Mutating a minibinder against PqqD

The target is coenzyme PQQ synthesis protein D (PqqD) from an unclassified Chitinophaga.

Target sequence: MFSFFRKKPKSDTSSLDALAIYVNKDKYFVRVAHFMEMNYYQSTITVTDPHGPRMITMDPWPETIFLNANGKLTVREYIEETARAYNGNVPALLDKCIIEELEKLVFELRIIELTDVPNAIRPEFEKPRPGAKK

Starting binder sequence: SRQEALEFAFVEAYAPHYPRVMAIKARFDAASDEDQDALLEERDEAYDDFNEIVREIASDHGYSVEIDAELDDSIATWNFKLKPGQ

Co-folded model of the target and the binder:
């Protein structure tokens, strides 16, 4: 049975405790898959894989991680920058949630790659594929 | 390619279902634990409706399709097995 919906985690006290112990926190992350925008909803993409006939759709959080996976930030830098955007109202478990979603994109779906050094997006993955085409 | 045309058609077909699924998710997030099971049934129905459209599109292109969908909390993956077909 598929599990699609989860209850929200309750707010806990916390700083970035999950990030502090995350083994890949100092890795850079870069997308390595084609994607298309749904033109009607620019915040929504579909990832396609030339070696697997599959369609992948994502909620806003994993989609934002994928779209920001530009090889210029480490995981730690991305999470710290994201936390700063809340101006002190950081959601509880923000780091854990980002890490969990990133791990799915890297290891389960293999549409993001972790690297030890900055790594520019390959040109074919930089922009969405053009829509349309027969 | 024929496969690329199908992928584009599937993406276009999904676009009107995205707001439906997101509306169900918003109600799920606001619901009591007690009411959440019924909302999972609504989600499943919405995805069943989409899968039926995928089968129709594939048939229009000369294929039958088996759909193996994995629905996680935040990510949905459809694996399509296309057969020349019906």
């Amino acid at each position: 049975m598929f599990s699609f919906f989860r209850k929200k985690p309750k707010s806990d006290t916390s700083s970035l405790d999950a990030l502090a112990i995350y083994v890949n926190k100092d890795k850079y992350f870069v997308r390595v898959a084609h994607f298309m925008e749904m033109n009607y909803y620019q915040s929504t993409i579909t990832v396609t894989d030339p070696h697997g006939p599959r369609m992948i759709t994502m909620d806003p959080w994993p989609e934002t991680i994928f779209l920001n996976a530009n090889g210029k930030l480490t995981v730690r830098e991305y999470i710290e920058e994201t936390a700063r955007a809340y101006n002190g109202n950081v959601p509880a478990l923000l780091d854990k949630c980002i890490i969990e979603e990133l791990e799915k994109l890297v290891f389960e779906l293999r549409i993001i790659e972790l690297t030890d050094v900055p790594n520019a997006i390959r040109p074919e993955f930089e922009k969405p594929r053009p829509g349309a085409k027969k | 390619s024929r496969q690329e045309a199908l992928e584009f058609a599937f993406v276009e077909a999904y676009a009107p279902h995205y707001p439906r699924v997101m509306a169900i998710k918003a109600r799920f997030d606001a619901a009591s634990d007690e009411d959440q099971d019924a909302l999972l049934e609504e989600r499943d129905e919405a995805y069943d409706d989409f899968n039926e459209i995928v089968r129709e599109i594939a048939s229009d292109h000369g294929y039958s399709v088996e759909i193996d969908a994995e629905l996680d909390d935040s990510i949905a993956t459809w694996n399509f097995k296309l057969k020349p077909g019906q």

All structures and outcomes here are computed predictions, with no assay behind them.

Round 1 makes D29E and I75L in the starting binder, our first baseline, and the predicted effect on binding is neutral. On the binder's second strand, leucine packs against the same target residues as isoleucine: M58, P62, K104 and L109. This largely hydrophobic patch seems to accept either shape. In the first helix, position 29 trades a glancing contact with target K8 for packing on F4. Neither mutation is kept.

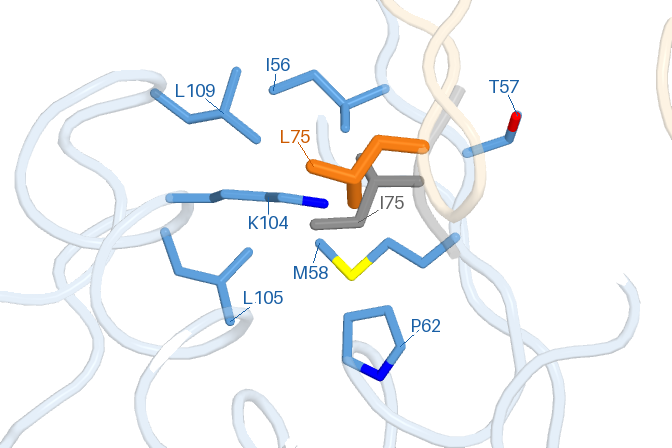
I75L near target M58, P62, K104 and L109, with the old side chain in gray, the new one in orange and target residues in blue. Dashes in these pictures mark polar contacts in a single prediction; some don't hold up in repeat predictions, and the text doesn't count them.

Round 2 introduces K25R and N79D, and this sequence is predicted to bind more tightly. Arginine, in the first helix, keeps the lysine's salt bridge to target D59 but gives up packing on F5. Its guanidinium group can pair with a carboxylate through two hydrogen bonds, which may suit D59 better. On the second strand, D79 packs against target R54, which the asparagine only brushed, while binder T77 loses that contact. This round cannot divide the credit, and both mutations enter the baseline.

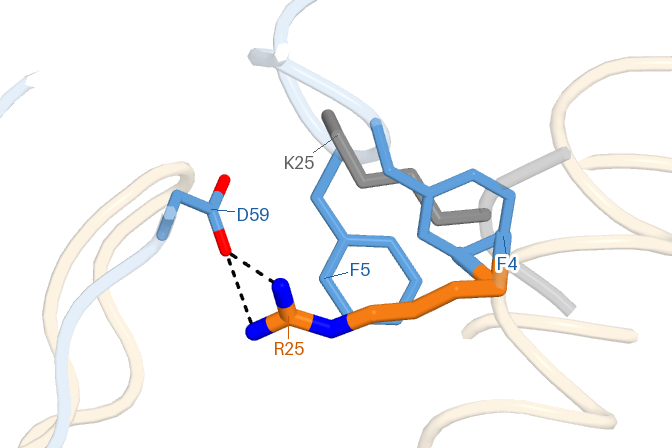
K25R with target F4, F5 and D59.

Under F10A and A15I, in round 3, predicted affinity holds steady. Both lie in the first helix. Position 10 only grazes target M55, with or without its ring. The larger I15 keeps the contact with target Y40, adds M38 and makes a backbone hydrogen bond to Y41. The extra contacts bring no net gain, and the baseline stays.

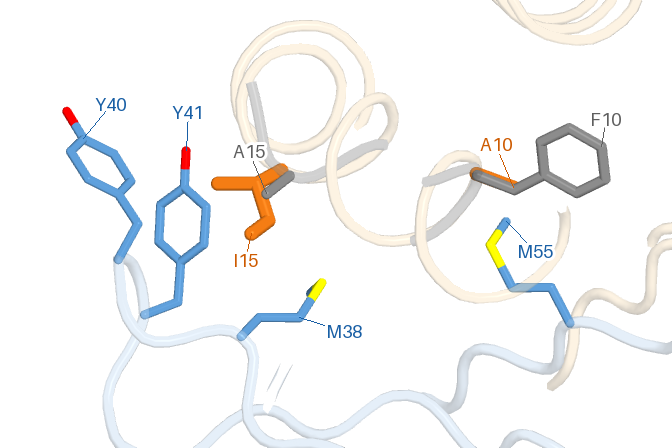
A15I and F10A with target M38, Y40, Y41 and M55.

Round 4 pairs E7Q with I75N, and the computed affinity trails the baseline's. In the first helix, position 7 goes from packing on target P53 to fleeting contacts. N75 likewise only skims the patch that isoleucine filled, and binder D72 ends up near a like charge, target E108. Since leucine was tolerated at 75, a polar amide on that greasy surface is a plausible culprit, though E7Q may contribute. Both are dropped.

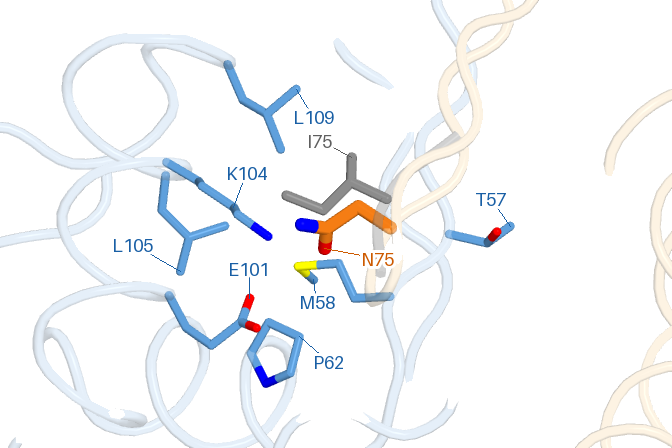
I75N with target M58, P62, K104 and L109.

D79N, in round 5, appears inconsequential for predicted binding. The restored asparagine packs on target R54 as the aspartate does, so the negative charge seems unnecessary. Because this undoes half of round 2 at no evident cost, it points to K25R as the source of that gain. The baseline retains D79.

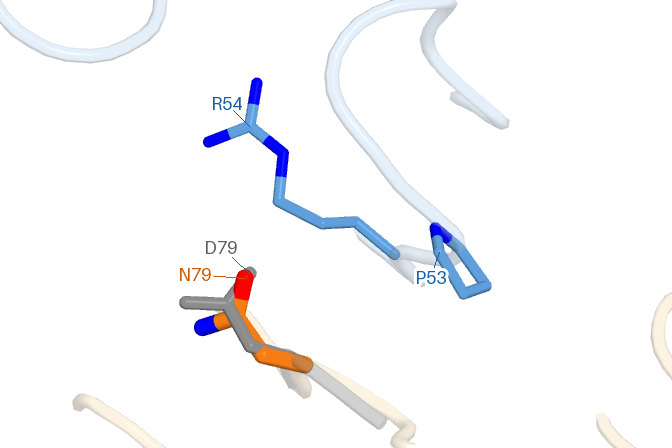
D79N beside target P53 and R54.

Carrying F28Y in round 6, the binder is expected to attach just as firmly. Neither ring makes a steady target contact from this spot in the first helix, so the added hydroxyl has no obvious partner. A salt bridge appears elsewhere, between binder E7 and target R129, without shifting the outcome. F28 stays.

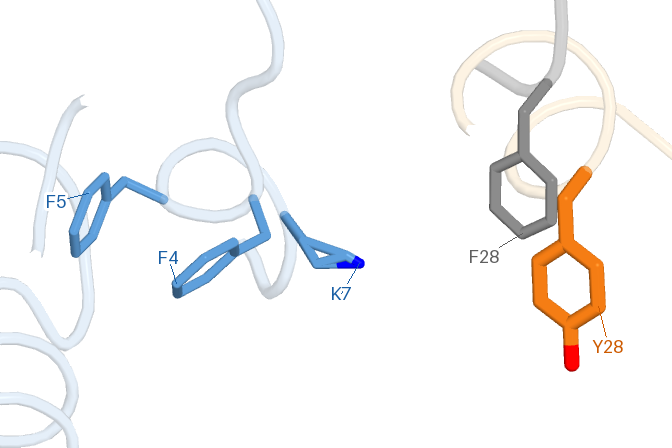
F28Y with target F4, F5 and K7.

For E4S and F10W in round 7, the predicted effect is again neutral. Near the start of the first helix, serine replaces the glutamate's salt bridge to target R129 with a hydrogen bond. Binder E7 picks up a salt bridge to that arginine, perhaps compensating. The bulky W10 makes only marginal contact with target P53 and M55. Neither is adopted.

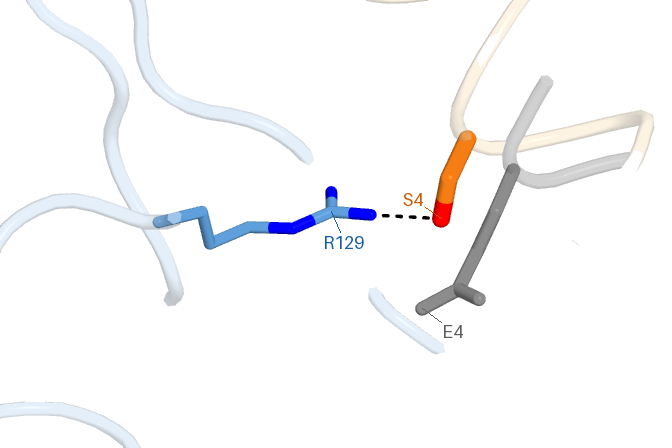
E4S beside target R129.

The round 8 sequence, containing E12D, binds with unchanged tightness in the prediction. This first-helix glutamate hardly reaches target A132, and the shorter aspartate has no steady contact at all. There is apparently little to lose here, and the baseline is unchanged.

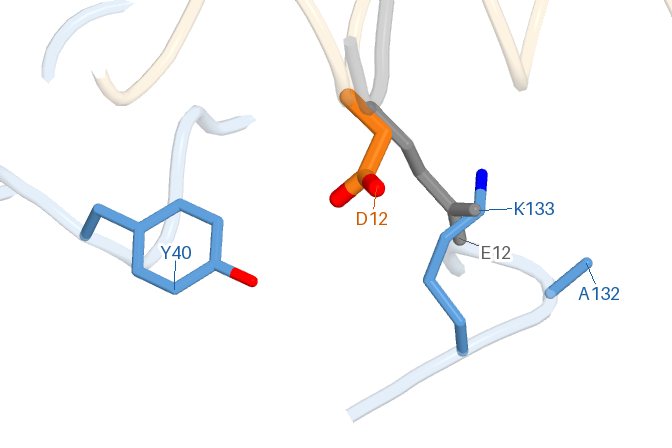
E12D with target Y40, A132 and K133.

Under Y14N, in round 9, predicted affinity goes up sharply. The tyrosine, midway along the first helix, lay across target M38, M55 and T57. Asparagine keeps M38 and forms a hydrogen bond to T46. Binder E7 and F10 now pack on M55 in place of V11, and the salt bridge to target R129 passes from binder E4 to E7. My reading is that the large ring held the helix in a less favorable position, and the small polar side chain lets it settle against the target's strands. Y14N joins the baseline.

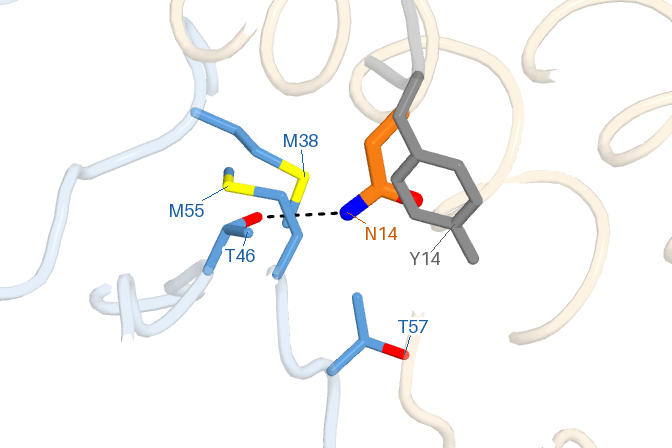
Y14N with target M38, T46, M55 and T57.

Round 10 tries T77V, whose computed affinity matches the baseline's. Threonine and valine are similar in size and both branch at the beta carbon, which suits this strand position. Each packs on target I56, so the hydroxyl seems dispensable. T77 is retained.

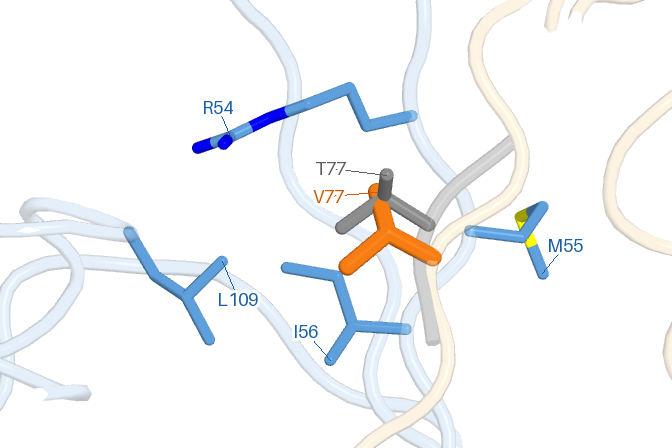
T77V with target R54, M55, I56 and L109.

L71P and W78F, together in round 11, appear beneficial to predicted binding. Position 71, in the loop before the second strand, has no steady target contact either way, though proline could stiffen that loop. On the strand, F78 keeps the backbone hydrogen bond and packing with target M55 but lets go of T57. Elsewhere, binder Y18 gains packing on target Y41, and binder T77 loses I56. The smaller ring may fit more comfortably, but the contacts do not settle which mutation helps. Both are carried forward.

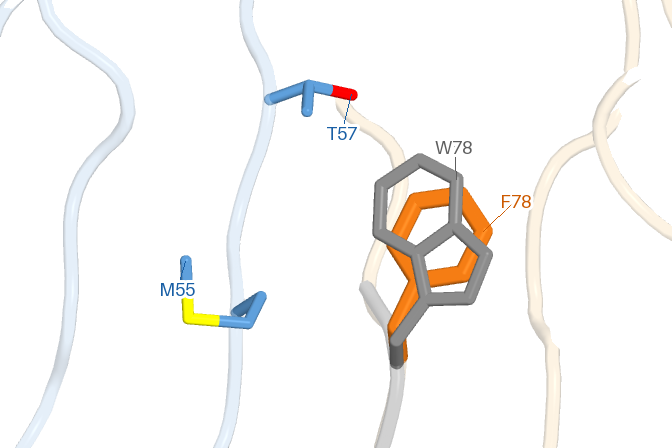
W78F with target M55 and T57.

With P19F in round 12, the binder should attach with equal firmness, by the prediction. Proline in the first helix packs on target Y41, whereas phenylalanine only grazes it, so the two rings form no substantial stack. Binder A15 gains contact with target M38, possibly offsetting the loss. P19 stays.

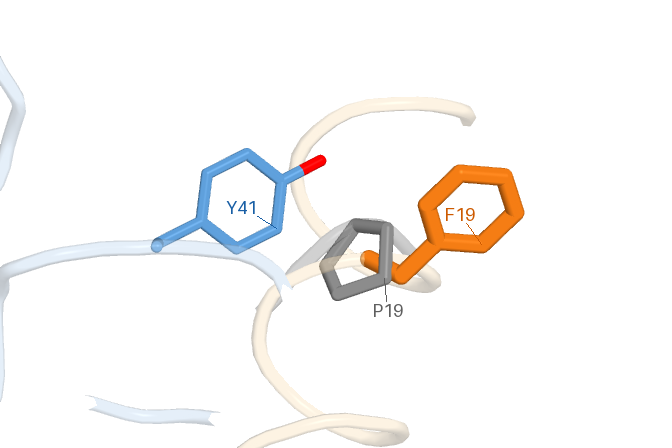
P19F beside target Y41.

Round 13 combines F8D and S74P, with no appreciable predicted effect. In the first helix, D8 loses the ring's packing on target M36 but stays against G131 and A132, adding a salt bridge to R129 and a hydrogen bond to the A132 backbone. Just before the second strand, P74 gives up the serine's hydrogen bonds to target E101 and K104. It preserves the backbone bond to D59 and packing on D59 and P62. Gains and losses may cancel, and neither mutation is kept.

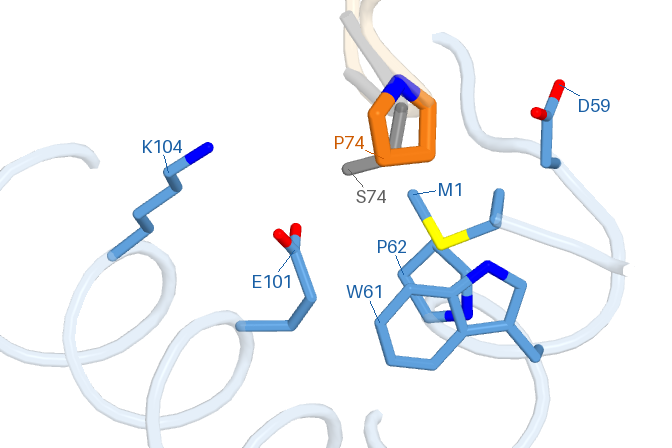
S74P with target D59, P62, E101 and K104.

The round 14 sequence, with S74G and F80I, is predicted to bind far more loosely. Glycine retains only the backbone bond to target D59, shedding the serine's packing and side-chain hydrogen bonds, and it probably loosens the loop. On the second strand, I80 holds target P53 but no longer reaches M55. Binder F10 also loses target T57, and binder D79 loses R54. Both ends of the strand are disturbed at once, so neither mutation can be singled out. Both are discarded.

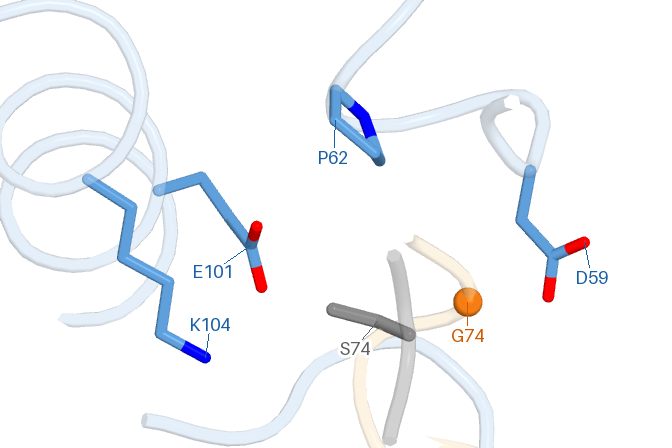
S74G with target D59, P62, E101 and K104.

Under E7L and F8L, in round 15, predicted affinity goes down. L7 packs on target M36, T48 and M55 but cannot make the glutamate's salt bridge to R129. L8 loses M36 and only brushes G131 and A132. Further along the helix, binder V11 and Y18 both lose target M38. The new hydrophobic contacts seem a poor exchange for the charge pair and the ring, and the baseline stands.

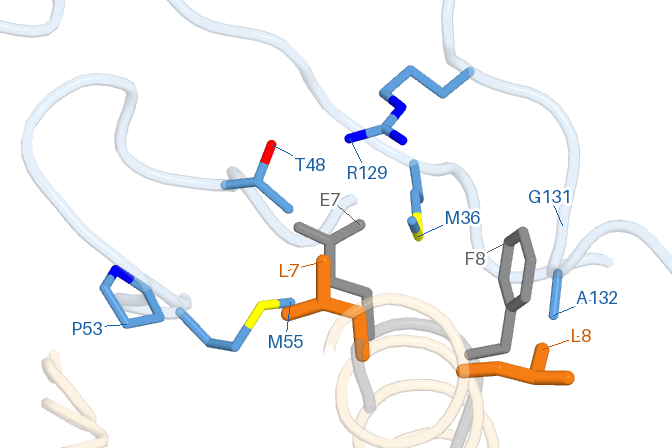
E7L and F8L with target M36, T48, M55, R129, G131 and A132.

Round 16 pairs F8L with S74Y, and the computed affinity falls short of the baseline's. L8 packs only on target A132. Y74 keeps the backbone bond to D59 and spreads over target F4, R6, D59, P62 and E101, but the serine's hydrogen bonds are gone and binder I75 loses target M58. F8L is common to two weaker designs, which makes it suspect, although it is never tested alone. Neither mutation is retained.

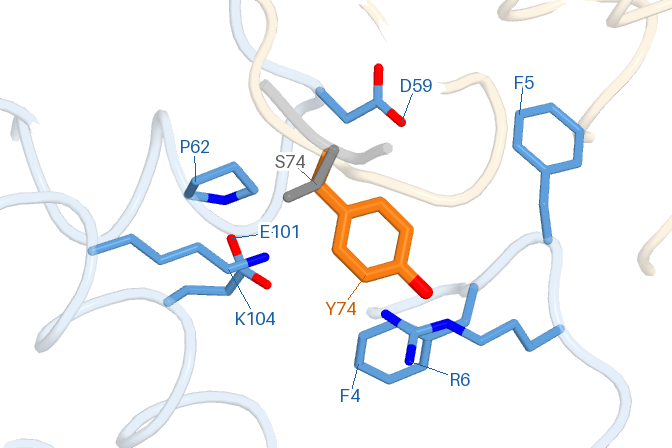
S74Y with target F4, R6, D59, P62 and E101.

E7D and F80L, in round 17, appear strongly detrimental to predicted binding. The shorter D7 keeps the salt bridge to target R129 and trades packing on M55 for M36 and a hydrogen bond to T48. L80 keeps the phenylalanine's contacts with target P53 and M55, while binder Y18 loses target Y41. These changes hardly explain so large a drop. Both designs lacking F80 fare much worse, suggesting that its flat ring matters, but each carries a second mutation. The baseline is unchanged.

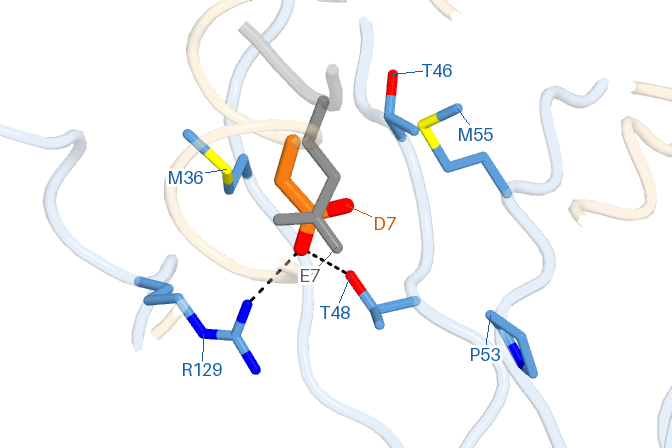
E7D with target M36, T48, M55 and R129.

Carrying D79Q in round 18, the binder is expected to attach about as firmly as before. Glutamine still packs on target R54 and adds a hydrogen bond to the P53 backbone, while binder Y18 loses target Y41. As in round 5, a neutral amide seems to serve as well as the acid. D79 stays.

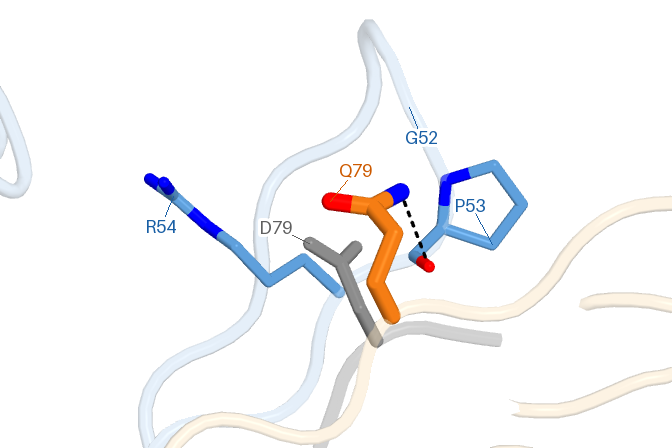
D79Q with target G52, P53 and R54.

For F8D and R25K in round 19, the predicted effect is neutral. D8 again exchanges packing on target M36 for polar bonds to R129 and the A132 backbone. K25 lacks the arginine's salt bridge to target D59, instead packing on F4 and F5 and hydrogen bonding to the F4 backbone. Arginine's earlier advantage may therefore depend on context, or be masked here by F8D. Neither is kept.

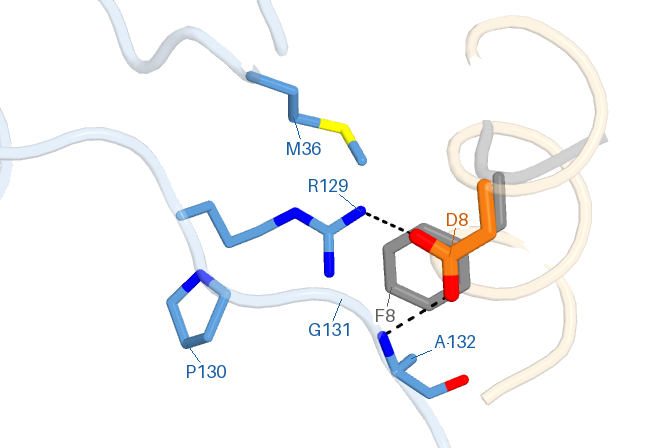
F8D with target M36, R129, G131 and A132.

The best design overall is the one from round 11, carrying Y14N, K25R, L71P, W78F and N79D. Its interface is modelled with confidence, and it is predicted to bind far more tightly than the starting binder.

Final binder sequence: SRQEALEFAFVEANAPHYPRVMAIRARFDAASDEDQDALLEERDEAYDDFNEIVREIASDHGYSVEIDAEPDDSIATFDFKLKPGQ

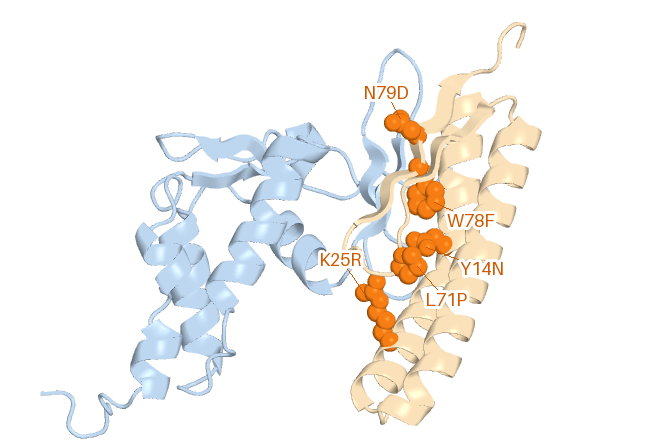
The whole final complex, with the target in pale blue, the binder in pale orange and the side chains that differ from the start as orange spheres.

The predictions favor a binder that lays a strand along the target, with backbone hydrogen bonds from binder positions 74, 76, 78 and 80 to target D59, T57, M55 and P53. They favor isoleucine or leucine at 75, against the target's M58, P62 and L109 patch, and phenylalanine at 78 and 80, against M55. Serine or proline suits 74, apparently by keeping compact packing on target D59 and P62. Positions 77 and 79 tolerate conservative changes.

On the binder's first helix, the clearest preference is for a small polar asparagine over tyrosine at 14, beside target M38. The predictions also favor glutamate at 7, reaching target M55 and R129, and arginine at 25, facing target D59. Position 8 accepts either a ring that covers target M36 or an aspartate that pairs with R129. Besides tyrosine at 14, the changes to avoid are asparagine at 75, glycine or tyrosine at 74, leucine at 8, aliphatic side chains at 80, and glutamine, leucine or aspartate at 7. Each of these was tried only alongside another mutation, so its individual cost remains an inference.